# A two-helix minibinder on a lipoyl-binding domain-containing protein

The binder covers a largely hydrophobic surface of strands and adjoining loops, rich in valine, isoleucine, methionine and proline, with charged residues at its edges. The target is a lipoyl-binding domain-containing protein from Pseudomonadota, and the binder has 74 residues.

Target sequence: MPDISAEIDPGKTLEIRLQAVGDTGDDGDVKVFFELNGQPRVVRVPNRAVKARTAARPKAQDGNPGHVGAPMPGSVTAVTVSVGQTVHAGDLLLTIEAMKMETGLPADRSATVVALHVTPGSQIDAKDLLIELA

Starting binder: SEELEAQLRVLEIILEALAEAIKAYAALIAEAENDGDGDEIREYKEKVEEYEELYKLIFKAWEKQMEKYRAANA

Predicted complex (target, then binder):
């Protein structure tokens, strides 16, 4: 597993290492174990987290360069491209909001937009297929 | 770079878990409010606050590693 070193602010570096993913206890919760600056941390997702969800979306396939997937759960705040539009690496495709923070998703290569699966206001989960490129 | 892709996958795993945990605890708070258990509500709110702060840190790390990834692909 990779060691991650990220300088998030001047003079402030986070050292992150994923240790384990999954249920390692008897409580049935999903747990993610990692180290943050040498301190063990655990994220416990209570078993009751699996409730009725928003409408299911197709998932982006790992390794498919024509699929633009959501990096994290959140909502789409803007879509800056249209079907048929040619984009280049770095061109902004859409923006998402997660936990009151906004981030843009740029194209990672030159391509043509062949499908939009979301609009501004769409609720999304991690790995949902947002845009198809060709 | 393959290393940066692996790092981004790790950070995204943590971010997804945090987002789902926060949502789950928010639902538990709503149930606890119906039961009137003030100690349980306080415990869950403390967990939400902890995970929200952690989310902010991991999100910033994700942004930094994403910047590196995009620069390597430029």
């Amino acid at each position: 597993m990779p060691d991650i070193s990220a300088e998030i602010d001047p003079g402030k570096t986070l050292e992150i290492r994923l240790q384990a993913v999954g249920d390692t206890g008897d409580d049935g919760d999903v747990k993610v174990f990692f180290e943050l600056n040498g301190q063990p941390r655990v994220v416990r997702v209570p078993n009751r987290a699996v409730k009725a969800r928003t409408a299911a979306r197709p998932k982006a396939q790992d390794g498919n360069p024509g699929h633009v997937g959501a990096p994290m759960p959140g909502s789409v705040t803007a879509v800056t491209v249209s079907v048929g539009q040619t984009v280049h690496a770095g061109d902004l495709l859409l923006t998402i909001e997660a936990m009151k923070m906004e981030t843009g998703l740029p194209a990672d290569r030159s391509a043509t937009v062949v499908a939009l699966h979301v609009t501004p206001g769409s609720q999304i989960d991690a790995k949902d297929l947002l845009i198809e490129l060709a | 770079s393959e290393e940066l892709e692996a790092q981004l996958r790790v950070l995204e795993i943590i971010l997804e878990a945090l987002a789902e945990a926060i949502k789950a605890y928010a639902a538990l708070i709503a149930e606890a409010e119906n039961d009137g258990d003030g100690d349980e509500i306080r415990e869950y709110k403390e967990k939400v606050e902890e995970y929200e702060e952690l989310y902010k840190l991991i999100f910033k790390a994700w942004e930094k590693q994403m910047e590196k990834y995009r620069a390597a692909n430029a």

All structures and effects here come from computational prediction, and none has been confirmed by experiment. Each step makes its substitutions in the binder, on the best design so far, and is compared with that design.

## The faces and edges of the helices

Q: What does A19L/K64R do to the starting design?

A: Predicted binding is about the same, so the start stays. On helix 1, L19 keeps alanine's contact with target P73 and also reaches target M99. On helix 2, R64 lies against target E7 and I8 as lysine does, adding a hydrogen bond to the E7 backbone. Extra contacts need not bring a gain.

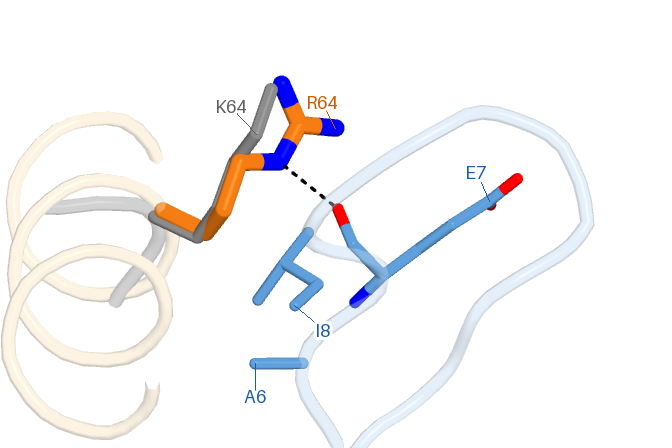
K64R beside target A6, E7 and I8, with the old side chain gray, the new one orange and target residues blue. The close-ups each come from a single predicted structure, whose polar contacts are dashed; the text goes by what most predictions agree on, which may be fewer bonds.

Q: How does E20Q/L54R compare?

A: It underperforms in silico and is dropped. On helix 1, Q20 escapes the like charge of target D125 but gives up a salt bridge to target R53. On helix 2, R54 retains leucine's packing on target F34 and hydrogen-bonds to the target V42 backbone, but brings positive charge near target R41. Either the lost bridge or the repulsion could be responsible.

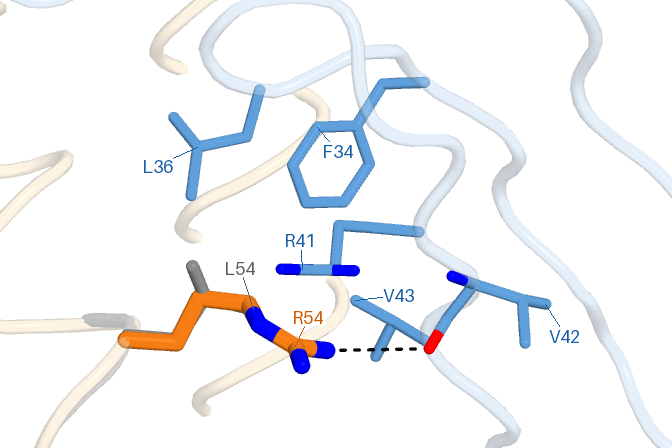
L54R with target F34, L36, R41, V42 and V43.

Q: What follows from I13S/W62F?

A: This design is expected to be a weaker binder and is set aside. I13, on helix 1, only grazes the target, and serine makes no lasting contact. W62, on helix 2, rests against target P71, M72 and T103, which the smaller phenylalanine fails to hold. Losing the broad indole ring is a plausible cause, though the substitutions are not tested separately.

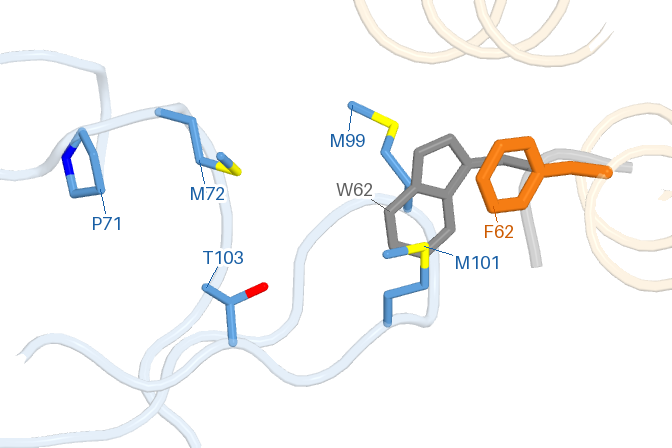
W62F with target P71, M72, M99, M101 and T103.

## Along the target's N-terminal strands

Q: What is the effect of V10S/Q65I?

A: It performs on a par with the start in silico, and is not kept. On helix 1, the small, polar S10 still touches target L18 but loses valine's contacts with target P2 and I4. On helix 2, I65 keeps target I4 and lets go of A6. This end of the interface seems to tolerate thinner packing.

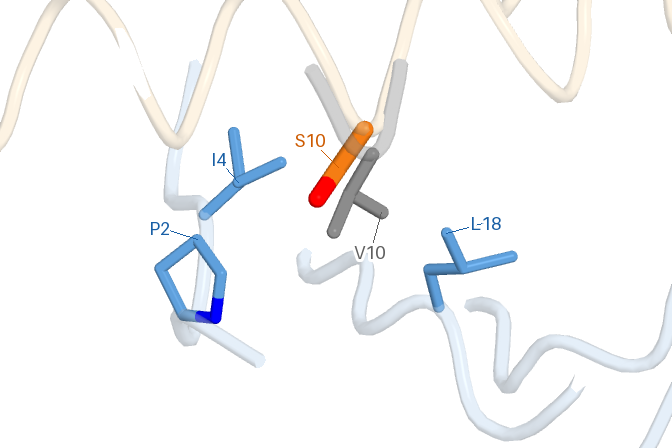
V10S with target P2, I4 and L18.

Q: What happens with I58M on helix 2?

A: Expected binding is essentially unchanged, and isoleucine stays. The longer, flexible methionine preserves the contact with target I16 and extends to target L36, without evident benefit.

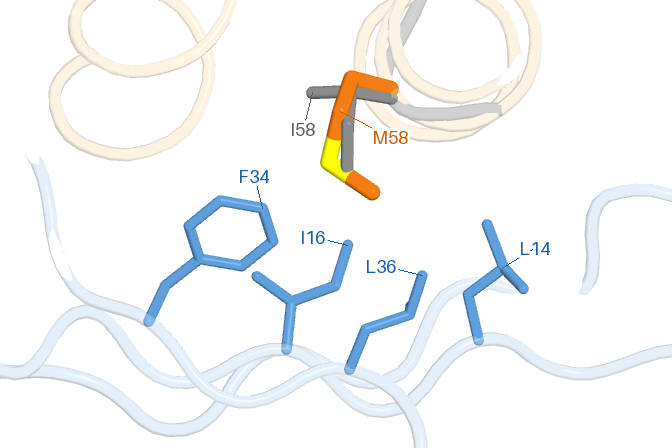
I58M with target L14, I16, F34 and L36.

Q: And Q65I by itself?

A: The prediction again matches the start, which remains the best design so far. Isoleucine touches target I4, whereas glutamine touches both I4 and A6. Since this substitution is neutral alone, V10S is probably close to neutral too.

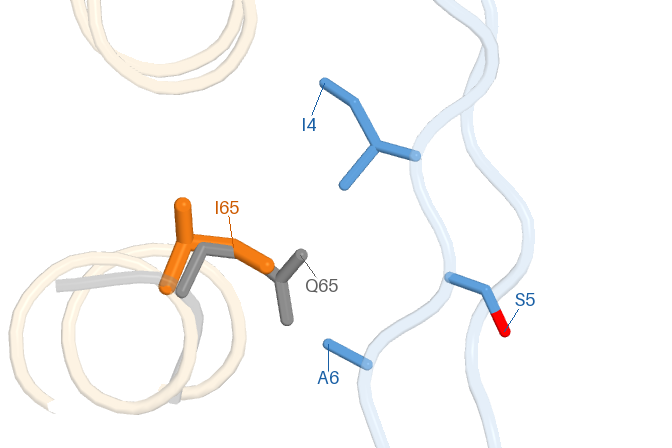
Q65I with target I4, S5 and A6.

Q: How does E31Q/I58V fare?

A: It neither outperforms nor underperforms in silico, so neither substitution is adopted. On helix 1, neutral Q31 forfeits the salt bridge to target R48. The shorter V58 only brushes target L14 and I16. That bridge appears dispensable, and position 58 accepts hydrophobic side chains of several sizes.

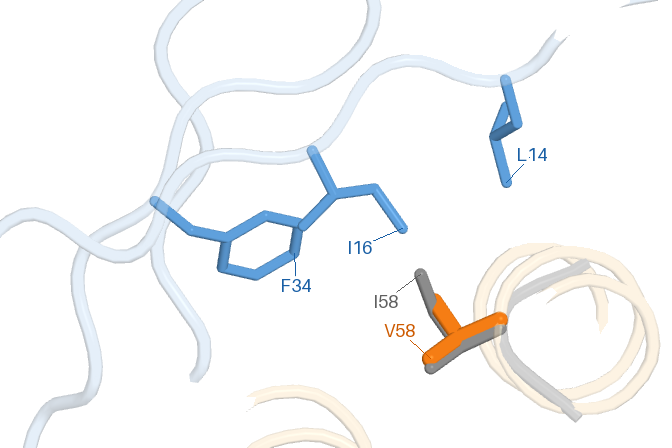
I58V with target L14, I16 and F34.

## The flanks and center of the interface

Q: What does F59Y/R70L do on helix 2?

A: Predicted binding holds level, and the start is retained. Y59 sits on target M72, M101 and T103 like phenylalanine, and its hydroxyl hydrogen-bonds to T103, while binder W62 loses its contact with that threonine. L70 meets target P106 just as arginine does.

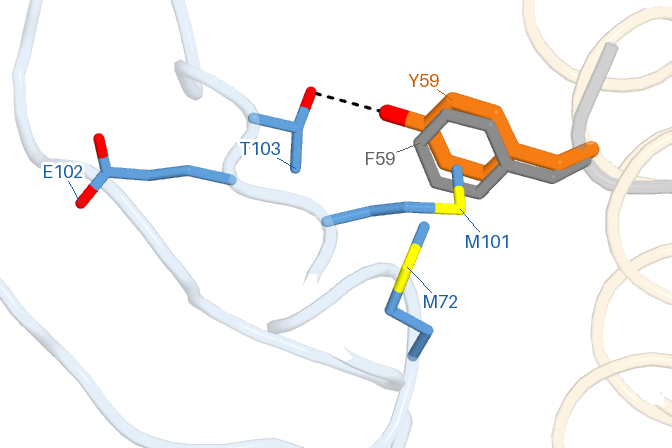
F59Y with target M72, M101, E102 and T103.

Q: Where does A17Y/L54E leave the design?

A: It is expected to bind about as well as the start, and is not carried forward. On helix 1, the bulky Y17 keeps target V32 but trades V43 for V21 and V30. E54 exchanges packing on target F34 for a salt bridge to target R41. Negative charge may suit this spot better than positive, although both position 54 variants come with another substitution.

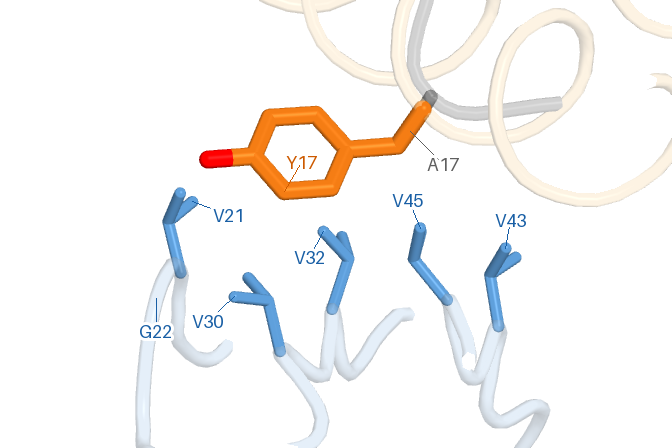
A17Y with target V21, G22, V30, V32, V43 and V45.

Q: What comes of L11K/I14E on helix 1?

A: It underperforms by a wide margin in silico and is discarded. In the start, L11 packs against target I4 and I16, and I14 against target F34. With both charges present, the prediction finds no reliable placement for the binder. The likely reason is the cost of burying charged groups against hydrophobic strands, though each substitution's share is unknown.

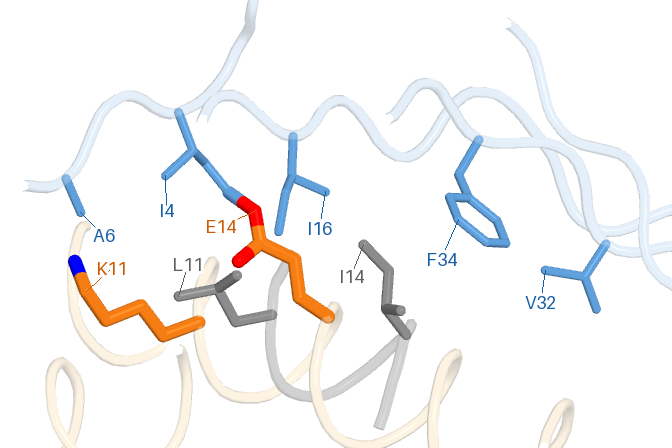
L11K/I14E with target I4, A6, I16, V32 and F34.

Q: How does K64N on helix 2 compare?

A: Modelled binding barely moves, so lysine stays. Asparagine shifts the packing from target E7 and I8 to A6 and E7, and hydrogen-bonds to the E7 backbone. This position evidently does not require a positive charge.

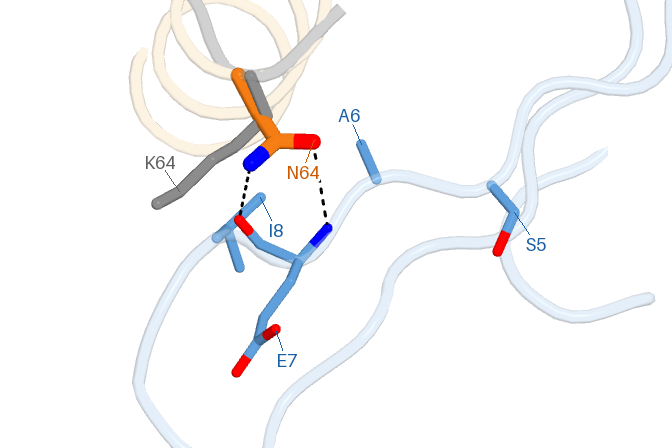
K64N with target S5, A6, E7 and I8.

Q: What does A61M/Y69Q do on helix 2?

A: The result is a draw in silico, and the start stands. Where alanine scarcely reaches the target, M61 nestles among target I4, A6, I8, L14 and I16. Q69 loses tyrosine's faint contact with target D108. Binder L11 meanwhile loses target I16, so the new packing may partly displace the old.

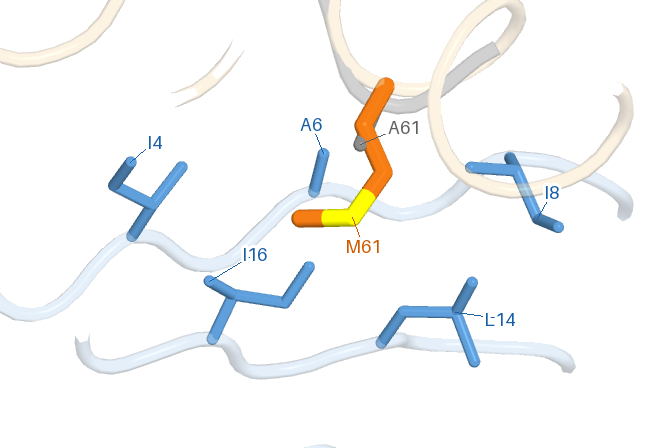
A61M with target I4, A6, I8, L14 and I16.

Q: What is the outcome of L18N/F59Y?

A: The pair is expected to make a weaker binder and is dropped. On helix 1, polar N18 hardly touches target V43, which leucine packs against. Y59 now has no consistent target contact either. Because F59Y is tolerated alongside R70L, suspicion falls on L18N, or on the combination, for unsettling the packing.

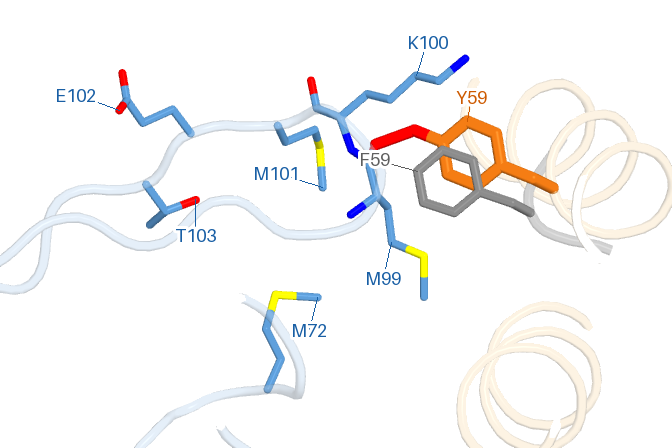
F59Y with target M72, M99, K100, M101, E102 and T103.

## Around target P73 and the nearby methionines

Q: What does E16Y on helix 1 change?

A: Expected binding stays similar, and tyrosine is not adopted. Like glutamate, it lies against target P73 and A126, and it adds a hydrogen bond to target R53.

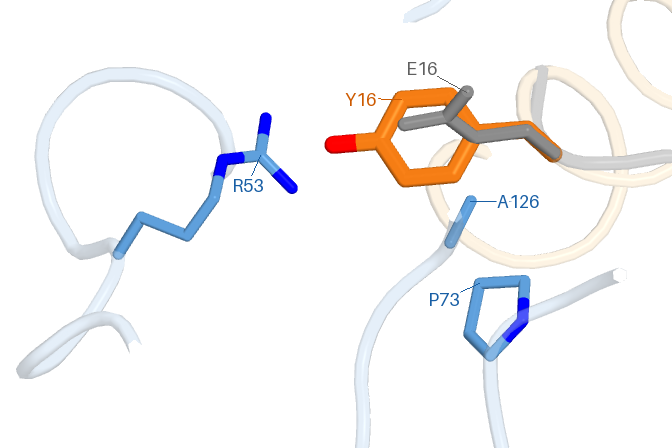
E16Y with target R53, P73 and A126.

Q: What about E16T?

A: It outperforms the start in silico and becomes the best design so far. Threonine keeps the contacts with target P73 and A126, while binder L15 gains target M72 and binder Y69 gains target D108. Tyrosine also removes the charge without helping, so charge alone is an unlikely explanation. A compact side chain may let the helices settle better.

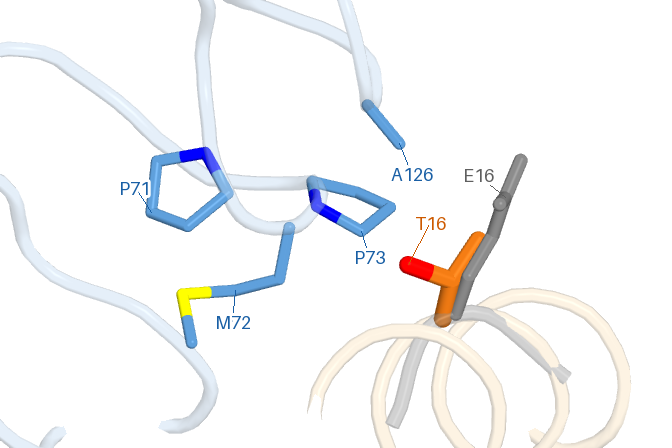
E16T with target P71, M72, P73 and A126.

Q: How does Y55F/R70V on helix 2 fare?

A: Added to E16T, it is expected to give a stronger binder, and both substitutions are kept. F55 retains target M99 and M101 and adds A98, a nonpolar patch that may suit a ring without a hydroxyl. V70 replaces arginine against target P106. Binder W62 also gains target L105, binder M66 gains target P106, and binder E63 hydrogen-bonds to target T103. Neither substitution can be credited alone.

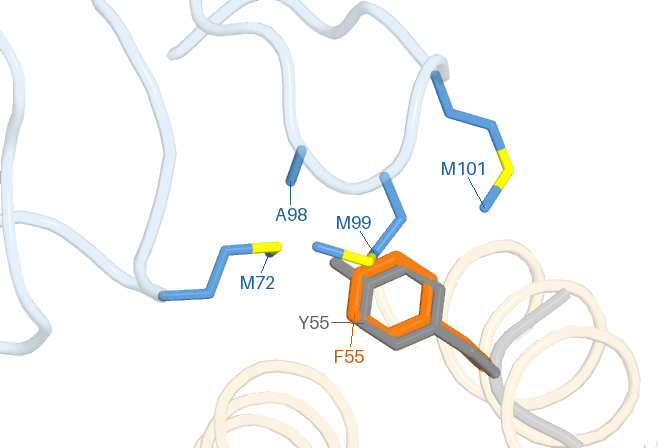
Y55F with target M72, A98, M99 and M101.

## What this target wants

The best design overall carries E16T/Y55F/R70V and far outperforms the start in silico, with a confidently predicted interface.

Final binder: SEELEAQLRVLEIILTALAEAIKAYAALIAEAENDGDGDEIREYKEKVEEYEELFKLIFKAWEKQMEKYVAANA

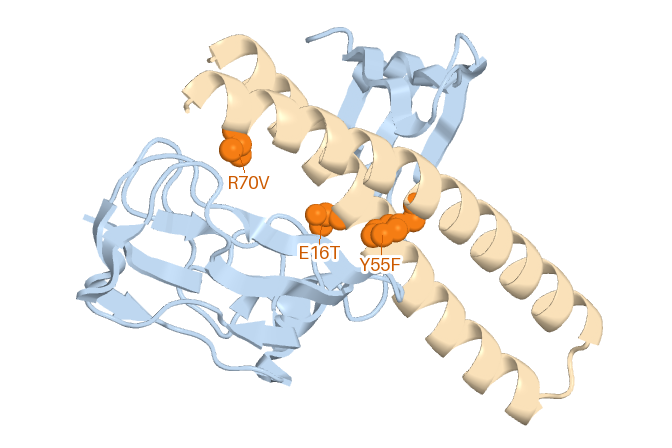
The whole final complex, with the target pale blue, the binder pale orange and side chains that differ from the start as orange spheres.

The predictions favor hydrophobic side chains at binder positions 11, 14 and 18, facing target I4, I16, F34 and V43. On helix 2, they favor aromatic rings at 55, 59 and 62 over the target's methionines and T103, with tryptophan at 62. They also favor compact threonine at 16, beside target P73, and valine at 70, on target P106, when paired with F55. Binder positions 58, 64 and 65 are more forgiving, and extra hydrogen bonds at the edges bring no evident gain by themselves.

Above all, the predictions argue against charging positions 11 and 14 together. On the evidence of paired substitutions, they also discourage a polar residue at 18, a smaller ring at 62, and positive charge near target R41 combined with loss of the acid at binder position 20.